# Fitting a minibinder to a greasy surface with charged edges

How should a small protein cover a surface that is both greasy and charged? The target here, a putative addiction module antidote protein from Actinomycetota, posed that problem. Its largely helical site offered aromatic and aliphatic side chains to bury, alongside many acids and a few bases that needed either water or a polar partner.

The target sequence: MSEVTFRRFDASAYLADSKDIEDYLALAIEEGDAKTIQLVLRDIAKAQGMTQLAKDTGLNRESLYKALSAQGNPSFASILKITQALGLKLTLRHTG

The starting minibinder, 93 residues long: SKELKEFLKLLQEIAKVKSDDLKEKKVRAYAILILEIISSVKDDDTEEEVKDKMRRAINQINKAAELNPEIVDFANKVNLDQFSKDVVEVLKQ

In silico complex, binder last:
């Protein structure tokens, strides 16, 4: 094992630009698992700044952390606010 | 567990290298996600909570293997019960 402790892995450190963020989020959406999508959105929010995201969404910081936690169950309205504040658009595409 | 440590090192190396190639970018995103899911295991997770997280990690490992042959060998060998035990042990160290 390398000297870097695995417990301190931080995905947000690898999300430096918008293309990294889009690739990471697209992969989570393709998977279609709600908990995976929440984890990915949390990583993106951390990379862009939780304080600014709270301001942009109108959510308090604790509510934002809870919504994006593994135990969170955010409303679709909350997800829309968060994605819009992150500069992301939700689009639909037929799978067939 | 030596195979797991080598696999984790491989994923970390993949995550570090950016590329303009669309396939390599997708593999990098898989590597980051797999590492994040594995690292999300907590000391107080129940056995079922650990398995649930590892099931999701294995799904991503299998998808990444479709795009990166270096991952195929580990993907073919991975077993949920043994992987879950191995991850808990690695995180103790």
């Amino acid at each position: 094992m390398s000297e870097v402790t695995f417990r301190r892995f931080d995905a947000s450190a690898y999300l430096a630009d918008s293309k990294d963020i889009e690739d990471y989020l697209a992969l989570a959406i393709e998977e279609g698992d709600a908990k995976t999508i929440q984890l990915v959105l949390r990583d993106i929010a951390k990379a862009q700044g939780m304080t600014q995201l709270a301001k942009d969404t109108g959510l308090n910081r604790e509510s934002l952390y809870k919504a994006l936690s593994a135990q969170g169950n955010p409303s679709f309205a909350s997800i829309l606010k968060i994605t819009q504040a992150l500069g992301l658009k939700l689009t639909l595409r037929h799978t067939g | 567990s030596k195979e797991l440590k080598e696999f984790l090192k491989l994923l970390q190396e993949i995550a570090k290298v950016k590329s303009d190639d669309l396939k390599e970018k997708k593999v990098r995103a898989y590597a980051i996600l797999i590492l994040e899911i594995i690292s999300s295991v907590k000391d107080d997770d129940t056995e079922e909570e650990v398995k649930d997280k590892m099931r999701r990690a294995i799904n991503q490992i299998n998808k990444a293997a479709e795009l990166n042959p270096e991952i195929v060998d580990f993907a073919n060998k991975v077993n949920l019960d043994q992987f879950s035990k191995d991850v808990v042990e690695v995180l103790k160290q």

Every structure and outcome that follows came from a prediction model, not from measurement. Each design added one mutation to the working design, the best so far, and was compared with it.

## S39A

With S39A, predicted affinity stayed about the same. The binder's Ser39, in helix 2, had rested against target Phe6, whereas alanine only grazed Phe6 and Phe9. Elsewhere, binder Arg56 engaged target Asp33 and Thr36, and binder Leu33 lost target Leu27. The hydroxyl seemed dispensable, but serine stayed.

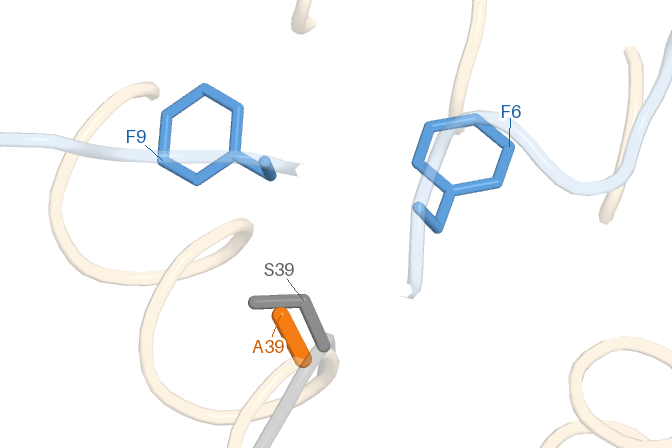
S39A beside target Phe6 and Phe9, with the old side chain gray, the new one orange and target residues blue. Here and below, any dashes link polar atoms that lie close in one sampled model; the description keeps to bonds found in a majority of the models.

## E36Y

E36Y came out far behind in the prediction and was dropped. From helix 2, binder Glu36 had lain against target Ala11, Leu39 and Asp43, forming a salt bridge with Arg42 despite the like charge of Asp43. The tyrosine design could not be placed reliably, so lost charge pairing and excess bulk are only plausible explanations.

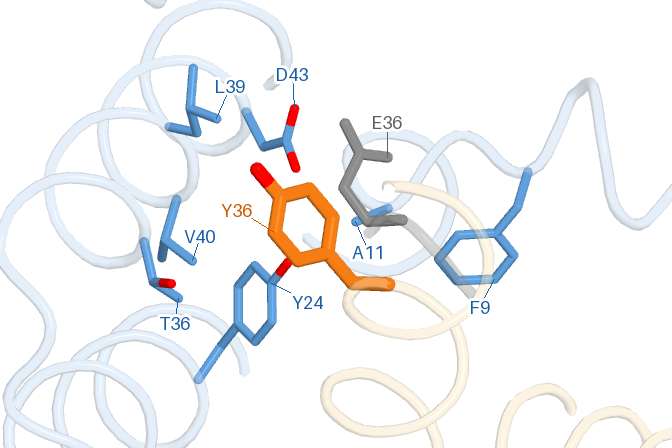
E36Y among target residues including Ala11, Leu39 and Asp43.

## K63R

The prediction hardly moved for K63R. Either side chain reached from helix 3 to form a salt bridge with target Glu31, suggesting that both cations suited this spot. Lysine was kept.

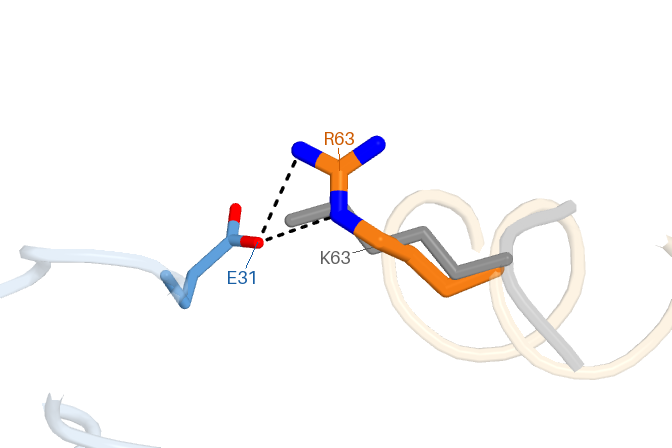
K63R with target Glu31.

## L91Y

L91Y finished level in the prediction and was set aside. Binder Leu91, in helix 5, had touched target Phe6 and Arg7, with a backbone hydrogen bond to the latter. Tyrosine retained only Phe6, while binder Ala29 picked up target Leu27.

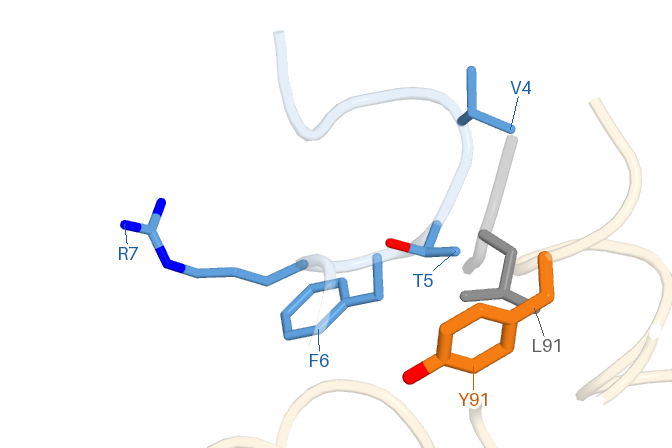
L91Y alongside target Val4, Thr5, Phe6 and Arg7.

## L8Y

By the model, L8Y was about as likely to bind as the working design. Leucine in helix 1 had leaned on target Phe6; tyrosine kept that contact and added target Thr5 and a hydrogen bond to the Phe6 backbone. Binder Arg56 also paired with target Asp33. The extra contacts brought no evident benefit, and leucine remained.

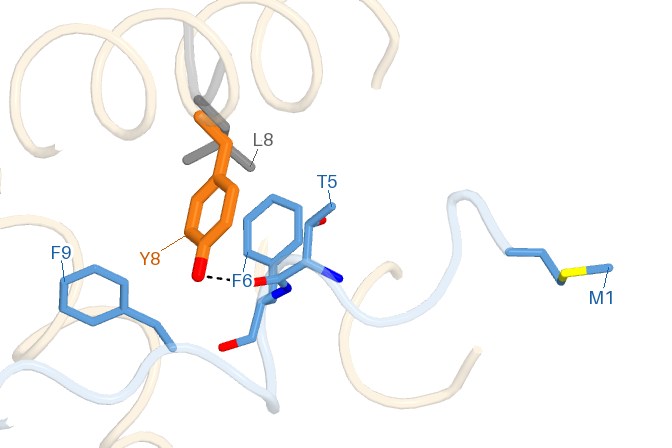
L8Y with target Met1, Thr5, Phe6 and Phe9.

## A15P

A15P left predicted affinity essentially unchanged. Both residues met target Tyr14 from helix 1, and binder Arg56 again paired with target Asp33. Proline often disrupts helices, yet seemed tolerated here. It was not carried forward.

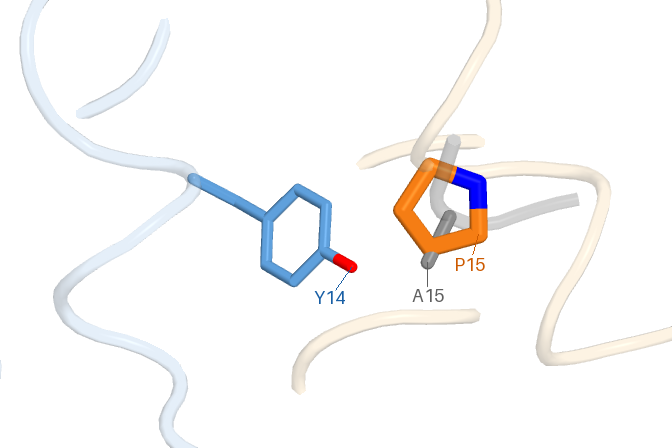
A15P next to target Tyr14.

## L91Q

L91Q produced a near tie in the prediction, so leucine stayed. Like tyrosine, glutamine held on to target Phe6 and gave up the contacts with Arg7. This position apparently did not require a hydrophobic side chain.

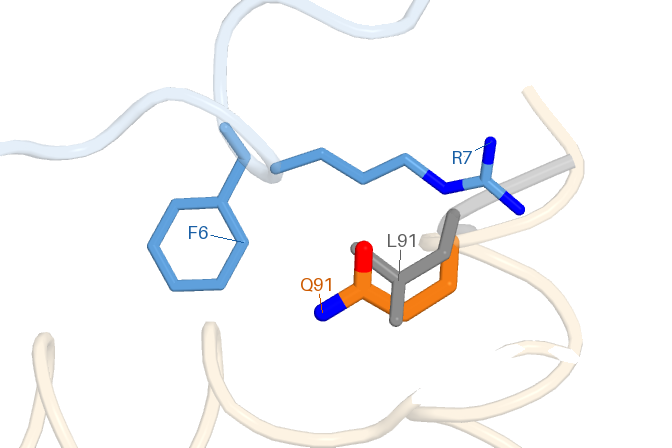
L91Q near target Phe6 and Arg7.

## K5I

K5I came out neither ahead nor behind in the prediction and was not kept. The lysine in helix 1 had no lasting target contact, and isoleucine merely brushed target Phe6. Packing shifted elsewhere, and binder Lys26 lost its salt bridge to target Glu30, with no clear net effect.

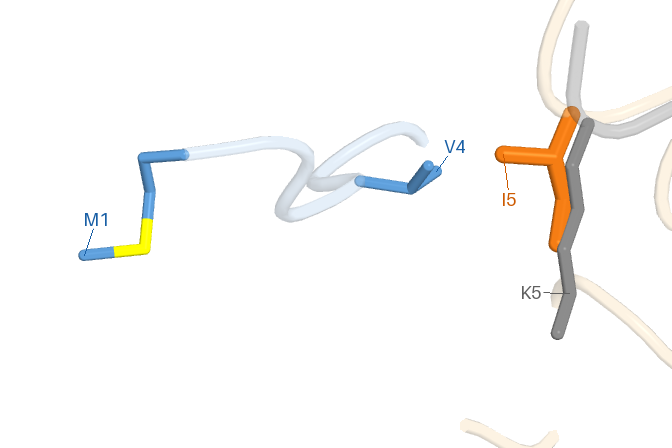
K5I with target Met1 and Val4.

## S39V

Predicted affinity held steady with S39V. Valine settled against target Phe9 where serine had met Phe6, while binder Leu91 lost target Phe6 and binder Ala29 gained target Leu27. It looked like an even trade, and the working design stood.

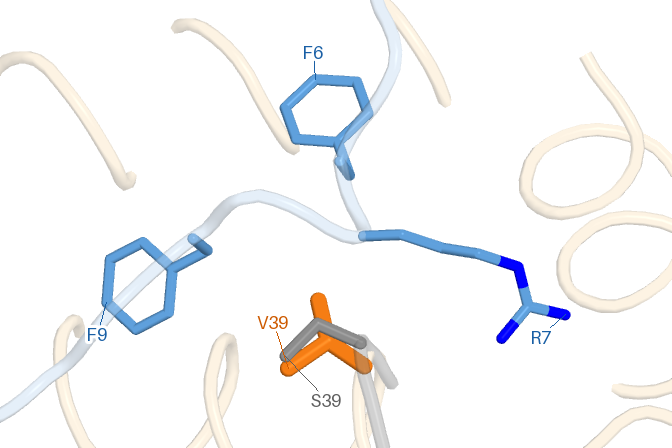
S39V beside target Phe6, Arg7 and Phe9.

## R56K

R56K came out ahead in the prediction and became the working design. In helix 3, arginine had only skimmed target Asp33, Lys35 and Thr36. Lysine lay against Asp33 and formed a salt bridge with it, while binder Ala29 gained target Leu27.

Perhaps the shorter cation fitted this acid more comfortably. However, both the salt bridge and the Leu27 contact had appeared in earlier designs without benefit, so contacts alone did not explain the gain.

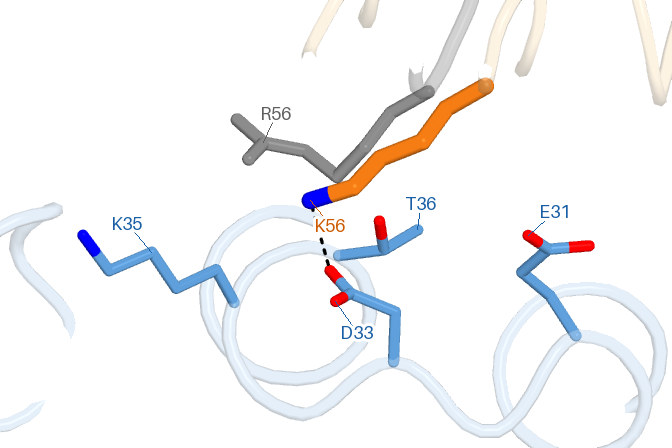
R56K among target Glu31, Asp33, Lys35 and Thr36.

## L33Y

Predicted affinity was lower with L33Y, and leucine was retained. In the working design, this helix 2 leucine touched target Tyr24; tyrosine also reached Leu27 and Thr36. Binder Lys56 gained a hydrogen bond to target Thr36, but binder Lys26 lost target Leu27. The larger, more polar ring may have crowded a patch better suited to leucine.

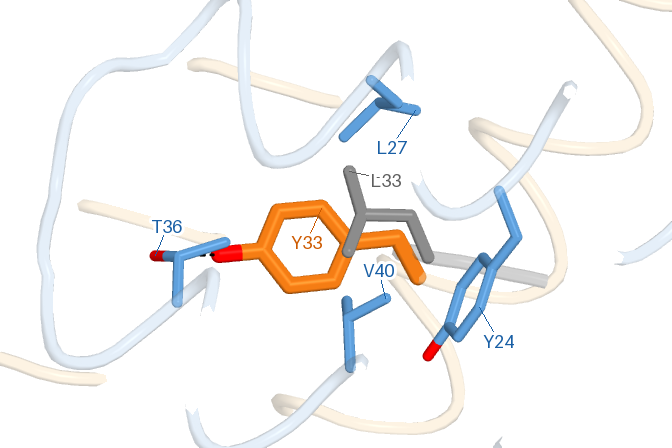
L33Y with target Tyr24, Leu27, Thr36 and Val40.

## R28F

R28F made the design far less likely to bind, by the model, and was discarded. Binder Arg28, in helix 2, had hydrogen-bonded to the backbone of target Tyr14 and paired with target Asp20. Phenylalanine's side chain can do neither, which probably explains the loss, although no trustworthy arrangement of the complex emerged to inspect.

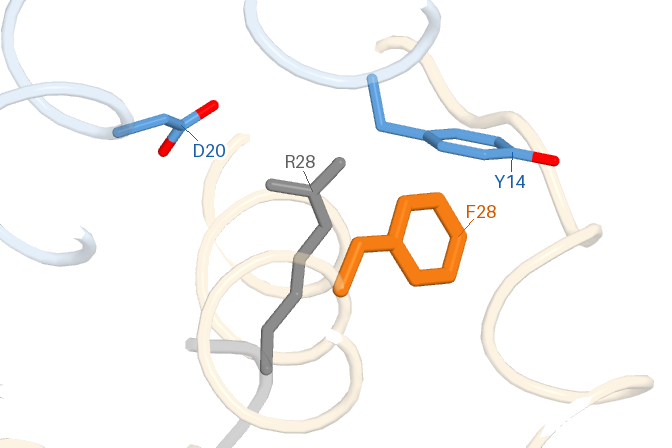
R28F near target Tyr14 and Asp20.

## V90I

V90I made little difference to predicted affinity. The valine in helix 5 scarcely reached target Phe6, and isoleucine made no consistent contact, suggesting a peripheral position. Valine stayed.

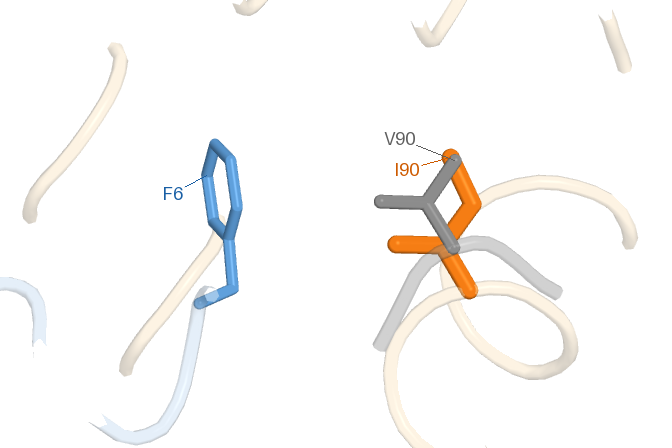
V90I with target Phe6.

## Q12I

The model put Q12I on a par with the working design. Isoleucine in helix 1 turned glutamine's glancing contact with target Phe6 into real packing, and binder Leu91 settled against target Arg7. That was not enough to carry it forward.

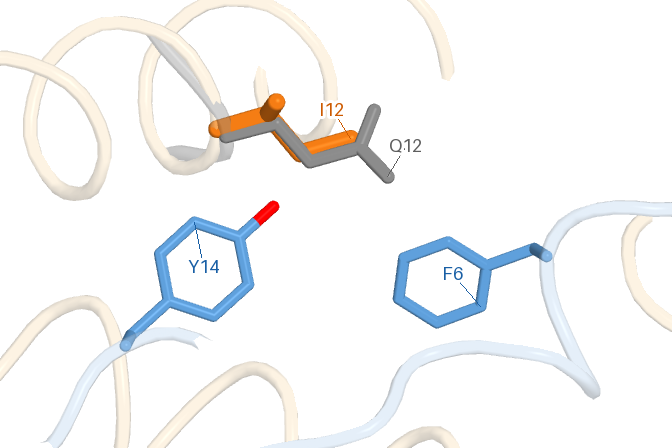
Q12I beside target Phe6 and Tyr14.

## K92D

K92D was no more likely to bind, by the model, and no less. Lysine in helix 5 had lacked a steady target partner. Aspartate formed a salt bridge with target Arg7, which also gained contacts with binder Val41 and Leu91. The cost of shedding water may have offset the attraction, and the mutation was left out.

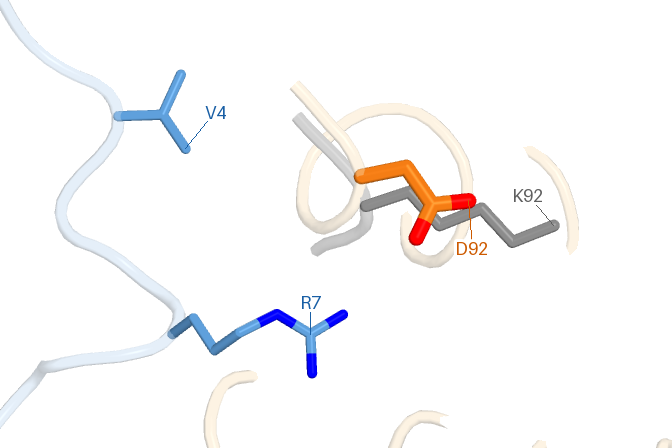
K92D near target Val4 and Arg7.

## Q93V

For Q93V, the prediction was roughly a draw. The binder's last residue went from no stable contact to resting on target Glu3. Contacts between chain ends may be too mobile to matter much, and glutamine remained.

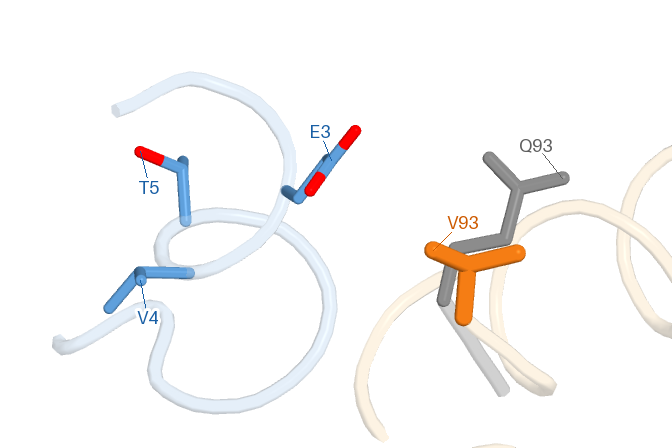
Q93V alongside target Glu3, Val4 and Thr5.

## K25R

Predicted affinity was higher with K25R, which joined R56K in the working design. The lysine in helix 2 had paired with target Asp23 at the start, but by now only grazed it and target Lys19. Arginine lay against both and made the salt bridge with Asp23. Its longer reach and broad guanidinium group plausibly held that acid more steadily.

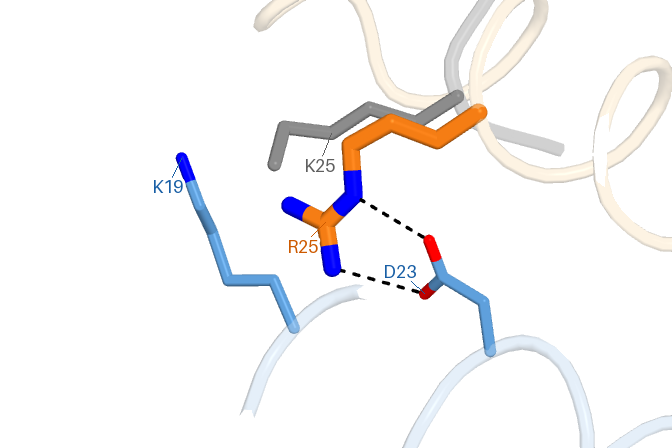
K25R with target Lys19 and Asp23.

## Q12L

Q12L ran even with the working design in the prediction and was not adopted. Glutamine now sat against target Phe6, and leucine added Phe9. Binder Val41 gained a backbone hydrogen bond to target Arg7, while binder Glu36 lost target Leu39. As with isoleucine, a greasier side chain offered no clear advantage.

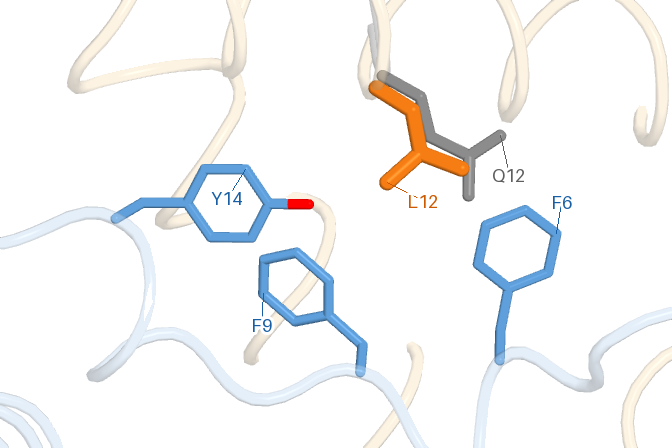
Q12L among target Phe6, Phe9 and Tyr14.

## S39A on the K25R/R56K background

In this setting, S39A again left predicted affinity about where it was. This time serine only brushed target Phe6 and Phe9, while alanine rested on Phe6, and binder Glu36 gained a hydrogen bond to the backbone of target Ala11. Small residues seemed interchangeable here, and serine was kept.

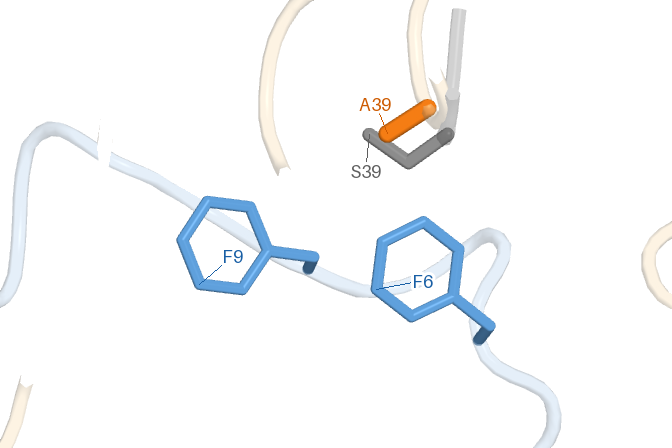
S39A with target Phe6 and Phe9.

## What the predictions favor

The best design overall carried K25R/R56K and came out far ahead of the start in the prediction, with a confidently modelled interface.

Its sequence: SKELKEFLKLLQEIAKVKSDDLKERKVRAYAILILEIISSVKDDDTEEEVKDKMRKAINQINKAAELNPEIVDFANKVNLDQFSKDVVEVLKQ

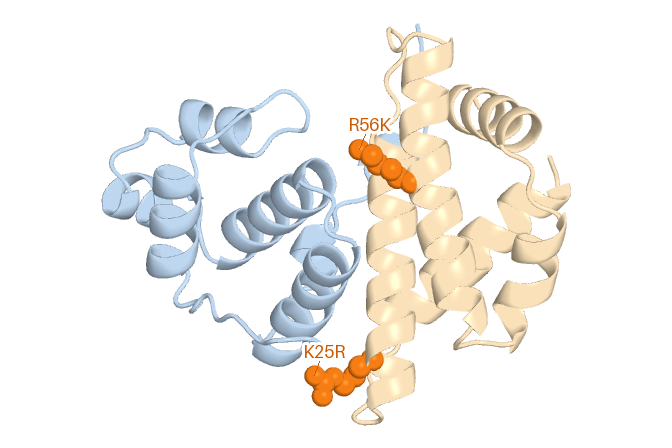
The whole final complex, with the target pale blue, the binder pale orange and the K25R/R56K side chains as orange spheres.

So what does this target want? The predictions favor positive side chains facing its acids: binder Arg25 at target Asp23, binder Arg28 at target Asp20 and the Tyr14 backbone, and binder Lys56 at target Asp33. The choice of cation mattered, with arginine preferred at 25, lysine at 56 and either accepted at 63. Binder Lys18 and Lys26 extended this pattern, while binder Glu36 and Asp43 answered target Arg42 and Arg7, respectively.

Between those charges, the favored interface relied on nonpolar packing, mostly from helix 2. Binder Ala29, Tyr30, Ile32, Leu33 and Leu35 together covered target Phe9, Ala11, Tyr14, Tyr24 and Leu27, although only position 33 in that group was varied. Around target Phe6, binder positions 8, 12, 39 and 91 accepted different side chains without a predicted gain.

The predictions argue against trading binder Arg28 or Glu36 for an aromatic ring, or enlarging Leu33 to tyrosine. They favor keeping that central helix's packing and charge pairs intact, then matching the length and shape of each cation to the acid it faces.